The binder covers a face of TonB, an energy transducer from Shewanella, where a beta strand, a helix and a long loop come together. Exposed backbone there offers hydrogen bonds, and aromatic and aliphatic side chains lie between these elements. The binder is a 125-residue nanobody, numbered straight along its chain rather than by an antibody scheme.

Target sequence: MLKQPAMKISASELSRYWLPVSDSYQFEIDESLPAKGYVEARYLIDSEGRVHKVTFTSMTDPQWGEVVREMLAQYQYTPSAYNTKLIPVWVSNEFTLTK

Starting binder: QVQLQESGGGLVQAGGSLRLSCAASGGTSNINVMGWFRQAPGKEREFVAASSLFLGSTYYADSVRGRFTISRDNAKNTVYLEMNSLKPEDTAVYYCAATRTISLRGDRREDYDFWGQGTQVTVSS

Modelled complex:
Amino acid sequence: MLKQPAMKISASELSRYWLPVSDSYQFEIDESLPAKGYVEARYLIDSEGRVHKVTFTSMTDPQWGEVVREMLAQYQYTPSAYNTKLIPVWVSNEFTLTK
Amino acid sequence: QVQLQESGGGLVQAGGSLRLSCAASGGTSNINVMGWFRQAPGKEREFVAASSLFLGSTYYADSVRGRFTISRDNAKNTVYLEMNSLKPEDTAVYYCAATRTISLRGDRREDYDFWGQGTQVTVSS
Repeated sequence: MLKQPAMKISASELSRYWLPVSDSYQFEIDESLPAKGYVEARYLIDSEGRVHKVTFTSMTDPQWGEVVREMLAQYQYTPSAYNTKLIPVWVSNEFTLTK
Repeated sequence: QVQLQESGGGLVQAGGSLRLSCAASGGTSNINVMGWFRQAPGKEREFVAASSLFLGSTYYADSVRGRFTISRDNAKNTVYLEMNSLKPEDTAVYYCAATRTISLRGDRREDYDFWGQGTQVTVSS
């Protein structure tokens, strides 16, 4: 839920506001998944540090898109020391992947 | 450009412990995998351990599993390797490595783009 308007940021600014929590994630890999993938995505991190509204602006293969969606759906962020107001953010990010 | 700086190496008796640190600086956004490789004289650089940020996974070589623990401080872009129950066979130069690539395997040397200078670990019998 947004408690205030979300700020639009670049991927390089993300760590100023939200820091990812490292945890084990579970997802399935299809044997037909290409060996390499590239995905550009835009998504919202809400005031609780949860990811929403994942939209792909580029992808080399829809299967890699689904890997990124499943990864982000399990993600949790914590606010950085600078983000005392818990400002939600729209971030555009890119993911280079290998199987 | 990403720079990696290792610290914490040294001389230790067999059975002892050491903690290595590796701090990343310079363009550190989107670093995903950070890990450790090691190279003994006359041998190929071999995988030790890695931590994947986006997958939340840790990986260990069989030879160190149960004795070494990798951990990560994402706010500081720093990875640590806690080495316990050290053996003379662990003697090597330990290299920090990192990549922006989200690898579903953390153990392939060729997936890493950035490398530190190395820190010597010597385990005496």

At the start, the binder's CDR3 loop runs along target residues T96 to K99, while its CDR2 loop lies against target P20, D23 to F27, M71, Y75 and F95. All structures and binding outcomes here are computed, and none is measured. Each design is made from, and compared with, the best so far, called the parent. Swaps are always in the binder, and carry forward only when a design becomes the parent.

## Design 1: L55V

Binder L55, in CDR2, rests on target F27 and shares a backbone hydrogen bond with target Y25. Is L55V a stronger binder than the parent, or a weaker one?

Prediction: Neither; it binds about equally.

Valine loses the hydrogen bond but still reaches F27, and that nonpolar contact may suffice.

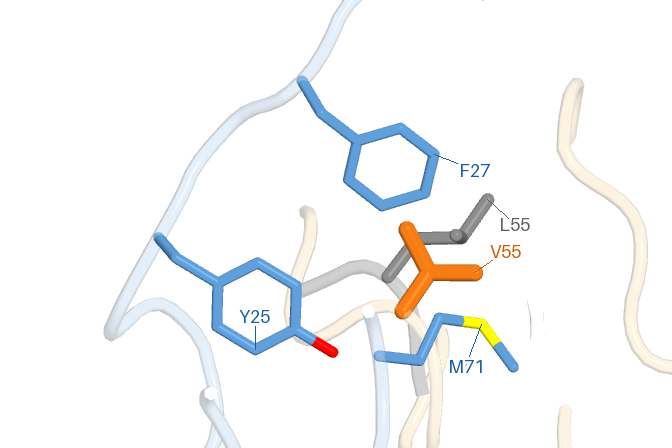
L55V beside target Y25, F27 and M71, with the old side chain gray, the new one orange and target residues blue. Here and below, any dashes link polar atoms that lie close in one sampled model; the discussion ignores those that don't recur across predictions.

## Design 2: S57T

Binder S57, in CDR2, only grazes target D23. Where does S57T belong: stronger binder, weaker binder or no change?

Prediction: No change.

Threonine grazes D23 too, and binder L53 picks up target S22. At the rim of the interface, an extra methyl probably has little to touch.

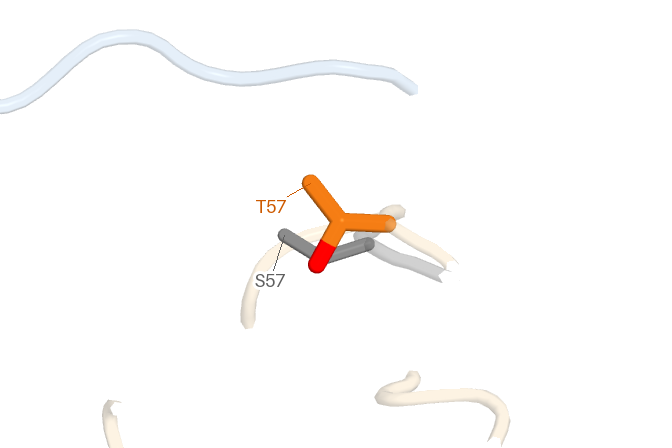
S57T, with no target residue close enough to draw.

## Design 3: L55G, T101A, R105K

Binder L55 meets target Y25 and F27. In CDR3, T101 lies against target T96, L97 and T98, while R105 has no stable partner. Are L55G, T101A and R105K together an upgrade or a downgrade for binding?

Prediction: A downgrade.

The binder no longer takes a reliable position on the target. Trimming two contacting side chains may remove too much support, but no single swap can be blamed.

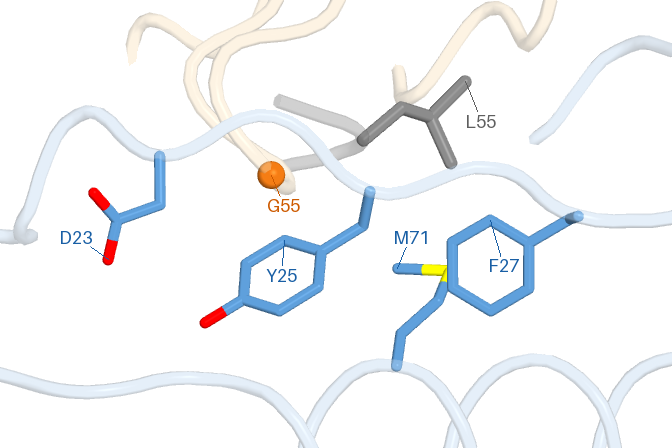
L55G with target D23, Y25, F27 and M71.

## Design 4: T101G

T101G alone removes the side chain lying along target T96 to T98. Which tag fits: better, worse or tie?

Prediction: Worse.

Again the placement is uncertain. Threonine favors an extended backbone, whereas glycine is flexible, so the swap probably both removes packing and loosens CDR3 where it meets the target strand.

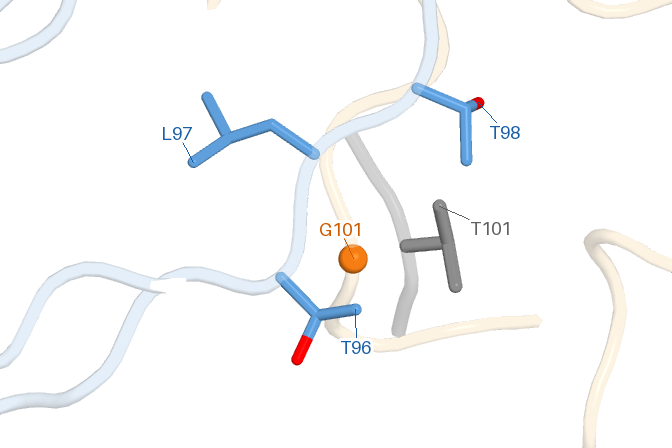
T101G with target T96, L97 and T98.

## Design 5: L53I

Binder L53, in CDR2, leans on target P20, and its backbone hydrogen-bonds to target Y75. Could L53I give a tighter hold?

Prediction: No, the hold stays similar.

Isoleucine keeps both contacts, as suits a similarly sized nonpolar residue. Binder F54 gains target L72, while binder L55 and G56 lose backbone bonds to target Y25 and D23.

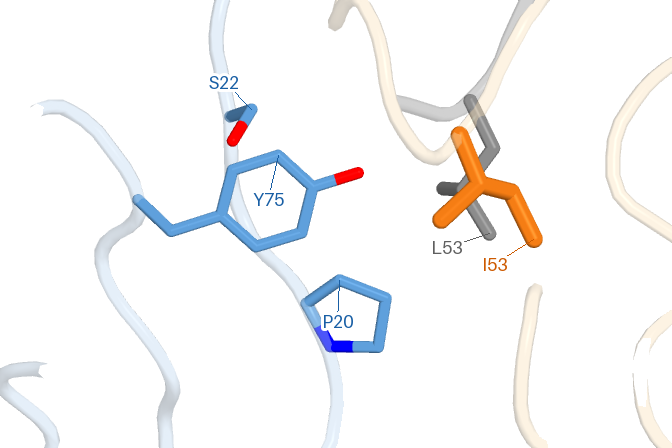
L53I with target P20, S22 and Y75.

## Design 6: S103D

Binder S103 brushes target T98 and sits between I102 and L104, the CDR3 residues that pair with the target's backbone. How does S103D compare with the parent?

Prediction: It probably underperforms.

No dependable binding geometry emerges. Aspartate may disturb the neighboring backbone pairing, though serine's faint contact does not explain the loss.

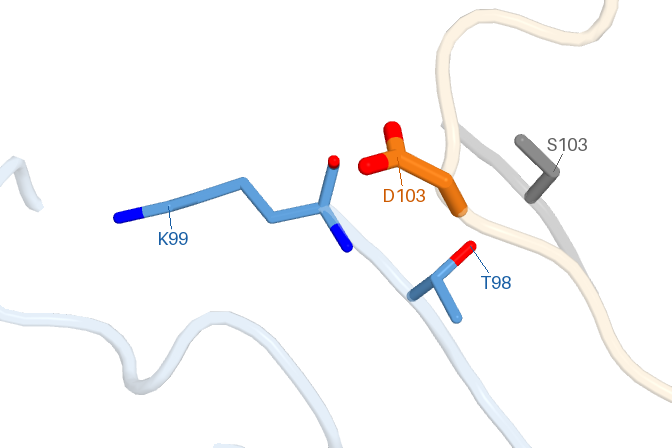
S103D, laid onto the earlier design's pose, with target T98 and K99.

## Design 7: S52N, L53W, L55G

In CDR2, S52 has no lasting target contact, L53 meets target P20 and Y75, and L55 meets target Y25 and F27. Do S52N, L53W and L55G make a stronger binder or a weaker one?

Prediction: Neither; binding is about equivalent.

Binder N52 stays free, W53 merely skims target S22, and G55 keeps the Y25 bond. Binder G56 loses its bond to target D23, but binder Y59, L104 and R105 gain target F27's backbone, V67 and I29, respectively. These gains may offset the losses.

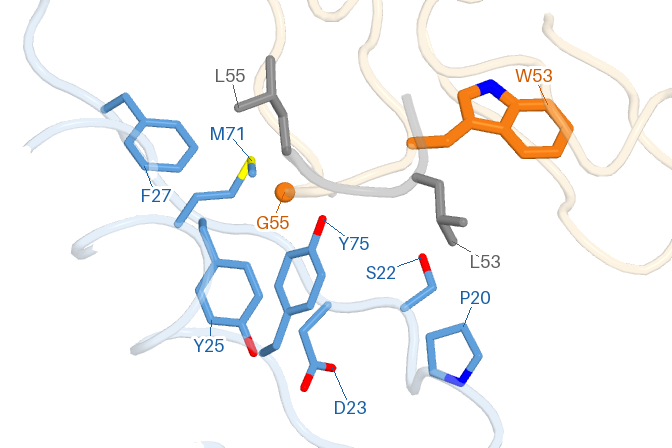
L55G and L53W with target P20, S22, D23, Y25, F27, M71 and Y75.

## Design 8: S103V

S103V puts a branched, nonpolar residue where serine brushes target T98. Which bin does it fall in: stronger, weaker or no change?

Prediction: Weaker binder.

The binder's position is again unresolved. Since both aspartate and valine fare worse, charge alone is an unlikely cause. This spot may need serine's small size or its hydroxyl.

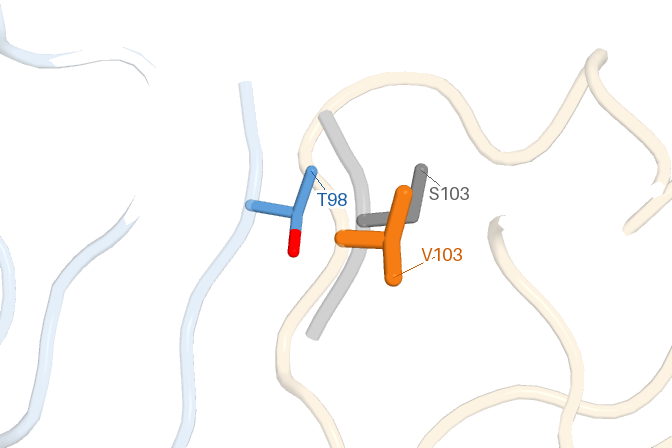
S103V with target T98.

## Design 9: S29Y, L55G, E110S

Binder S29, in CDR1, just reaches target S12. L55 meets target Y25 and F27, and E110, in CDR3, has no steady partner. Is the S29Y, L55G, E110S variant an upgrade or a downgrade?

Prediction: An upgrade, and it becomes the parent with all three swaps.

Binder Y29 settles against target A11 and S12, G55 keeps the Y25 bond, and S110 stays free. Binder framework residue N74 loses a hydrogen bond to target P20's backbone. The ring's added contact is a plausible cause of the gain, but the swaps are not separated.

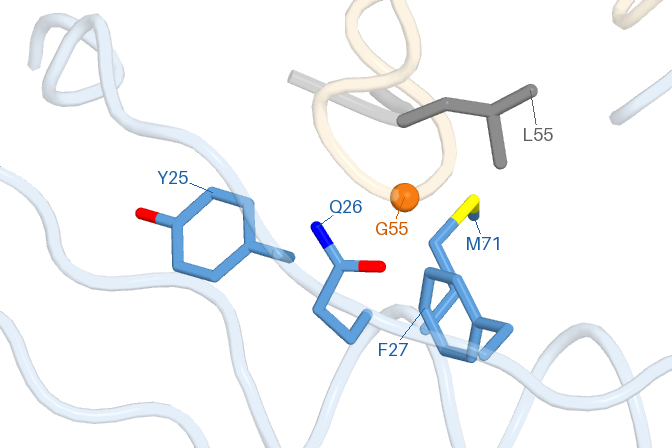
L55G with target Y25, Q26, F27 and M71.

## Design 10: Y29H

Binder Y29 covers target A11 and S12, in a helix. Is Y29H better, worse or a tie?

Prediction: Tie.

Histidine keeps S12 and gives up A11. A smaller polar ring seems adequate for this patch.

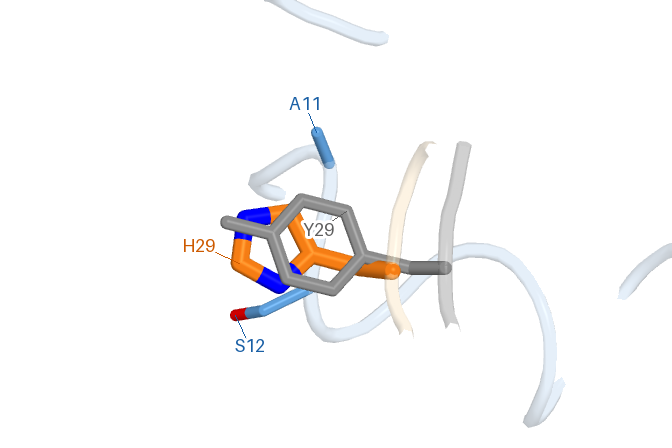
Y29H with target A11 and S12.

## Design 11: G55W

Binder G55 offers only its backbone hydrogen bond with target Y25. Could G55W tighten the hold?

Prediction: Yes, a far tighter hold, and this becomes the parent.

Tryptophan trades that bond for contact with target F27, I29, W64, V67 and M71. Its broad ring probably fills a hydrophobic hollow that leucine, valine and glycine leave largely empty. Binder F54 also gains target V68, L97 and a backbone bond to Y75, while binder T101 loses target T96 and L97, and binder I102 loses target M71.

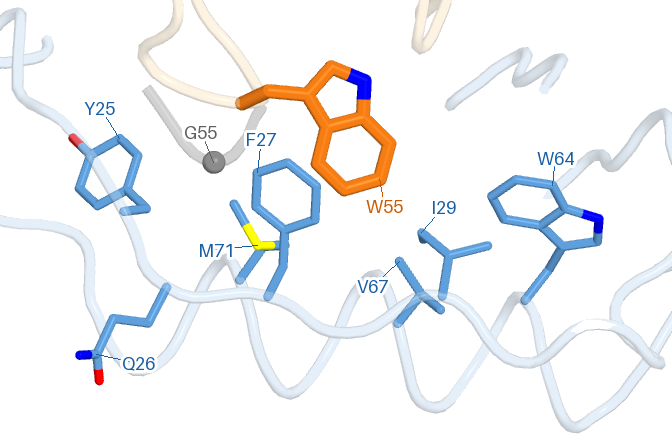
G55W with target Y25, Q26, F27, I29, W64, V67 and M71.

## Design 12: F54H

Binder F54 nestles among target V68, M71, F95 and L97, its backbone bonded to target Y75. How does F54H fare against the parent?

Prediction: It probably underperforms, by a wide margin.

Histidine touches M71 and Y75 and hydrogen-bonds to the latter, but leaves V68, F95 and L97. Binder W55 also loses target W64, although T101 and I102 regain their earlier contacts. A polar ring likely suits this greasy pocket poorly.

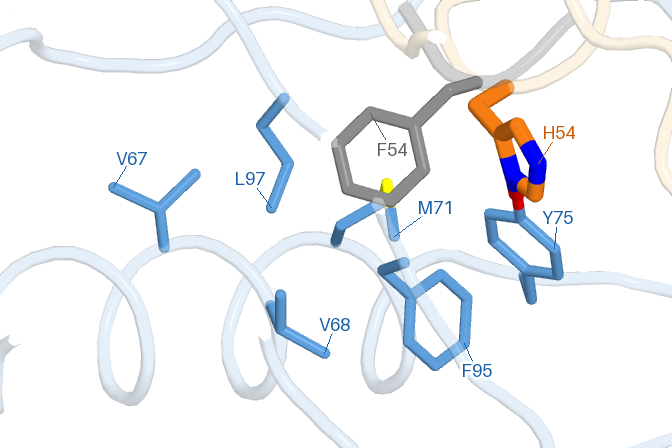
F54H with target V67, V68, M71, Y75, F95 and L97.

## Design 13: S52E

Binder S52 makes no sustained contact with the target. Is S52E the stronger binder or the weaker?

Prediction: Neither; it binds much like the parent.

Glutamate finds no partner either, which probably explains why its charge is tolerated. Binder L53 gains target S22, and binder L104 loses target F27.

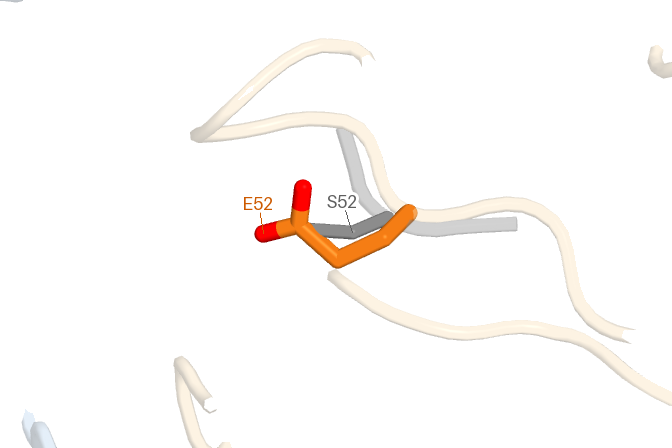
S52E, with no target residue near enough to show.

## Design 14: S57T

In the present parent, binder S57 has no steady target contact. Does S57T now count as stronger, weaker or no change?

Prediction: No change.

Threonine lightly touches target D23 and F27, and binder N74 loses a hydrogen bond to target S22. The position still looks peripheral.

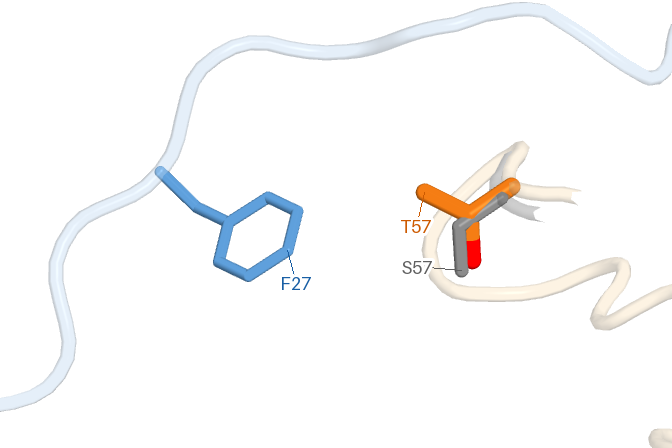
S57T with target F27.

## Design 15: L53F, G56D, L104F

Binder L53 rests on target P20, and G56 skirts target D23 to Y25. L104 lies against target F27, I29 and K99 and pairs with T98's backbone. Are L53F, G56D and L104F an upgrade or a downgrade?

Prediction: A large downgrade.

The complex has no trustworthy arrangement. The rings may crowd the interface, or the aspartate may repel target D23, but these effects cannot be told apart.

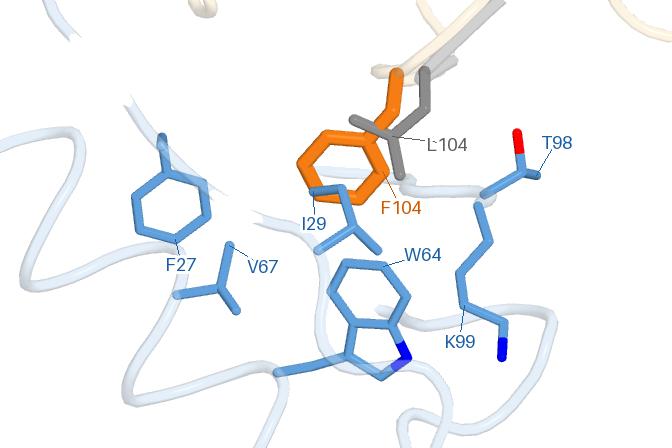
L104F with target F27, I29, W64, V67, T98 and K99.

## Design 16: Y29F

Y29F removes the hydroxyl from the binder ring lying on target A11 and S12. Better, worse or tie?

Prediction: Worse.

Phenylalanine keeps both contacts. Binder T101 gains target T96, while binder W55 loses target W64 and binder N74 loses target P20. As histidine ties in an earlier parent, this site may prefer a ring with a polar group, though the local contacts do not show why.

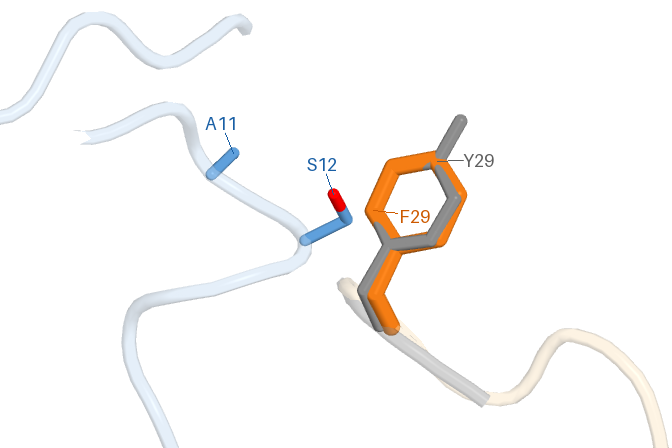
Y29F with target A11 and S12.

## Design 17: G56F

Binder G56 passes lightly over target D23, S24 and Y25. Could G56F give a firmer grip?

Prediction: No, a looser one.

The ring reaches target P20, V21, S22, Y25 and Y75, and binder T101 gains target T96. However, binder Y29, F54 and W55 lose target A11, L97 and I29, respectively. Bulk here probably shifts the binder's other rings from their seats.

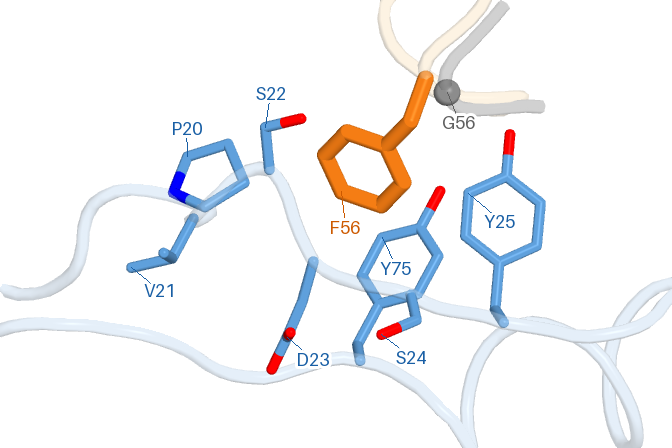
G56F with target P20 through Y25, and Y75.

## Design 18: V33T

Binder V33, in CDR1, has no regular contact with the target. How does V33T measure up to the parent?

Prediction: It probably outperforms the parent, and takes its place.

Threonine has no target partner either, and binder L104 loses target F27. The contacts do not explain the gain; an effect on the binder's own loops is possible.

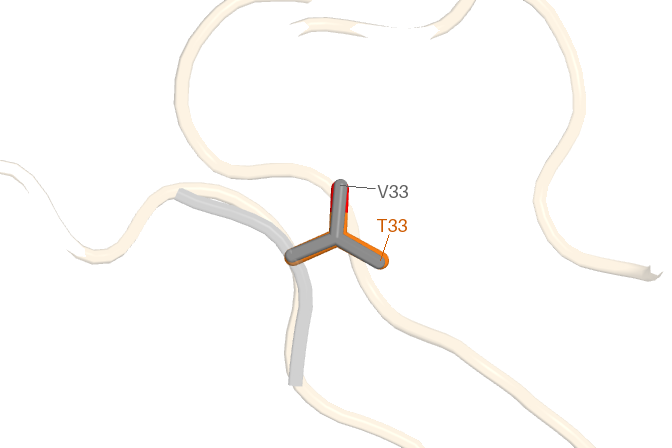
V33T, with no target residue within drawing range.

## Design 19: N30R

Binder N30, in CDR1, hydrogen-bonds to target N93. Is N30R a stronger binder than the parent, or a weaker one?

Prediction: A weaker one.

Arginine leaves N93 to lie against target E94 and form a salt bridge with it. That pairing may not repay the lost bond and the cost of fixing a long, flexible side chain.

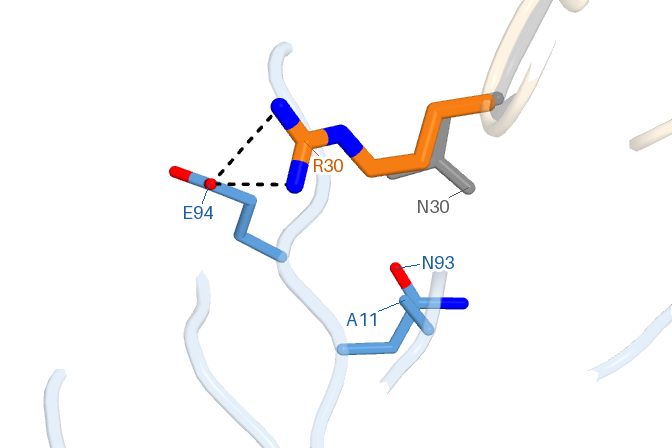
N30R with target A11, N93 and E94.

## What this target wants

The best design is design 18, which differs from the start by S29Y, V33T, L55W and E110S. It is predicted to bind far better than the start, with a confidently modelled interface.

Final binder: QVQLQESGGGLVQAGGSLRLSCAASGGTYNINTMGWFRQAPGKEREFVAASSLFWGSTYYADSVRGRFTISRDNAKNTVYLEMNSLKPEDTAVYYCAATRTISLRGDRRSDYDFWGQGTQVTVSS

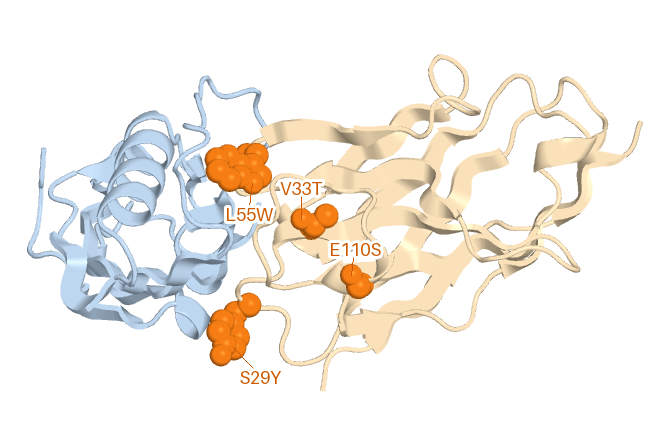
The whole final complex, with the target pale blue, the binder pale orange and side chains that differ from the start as orange spheres.

The predictions favor large hydrophobic rings at the center of CDR2: W55 against target F27, I29, W64, V67 and M71, and F54 against target V68, M71, F95 and L97. They also favor keeping CDR3 paired with the target strand, where binder I102 and L104 supply backbone hydrogen bonds and nonpolar packing, alongside T101 and S103. Binder R108 adds a bond to target K99's backbone.

Around this core, the predictions favor a polar ring at binder position 29, asparagine at 30, glycine at 56 and, for unclear reasons, threonine at 33. Binder positions 52, 53 and 57 tolerate the single swaps tried. The computed results argue against histidine at 54, phenylalanine at 29 or 56, glycine at 101, aspartate or valine at 103, and arginine at 30. A new contact appears to be worth little if it disturbs those already holding the interface.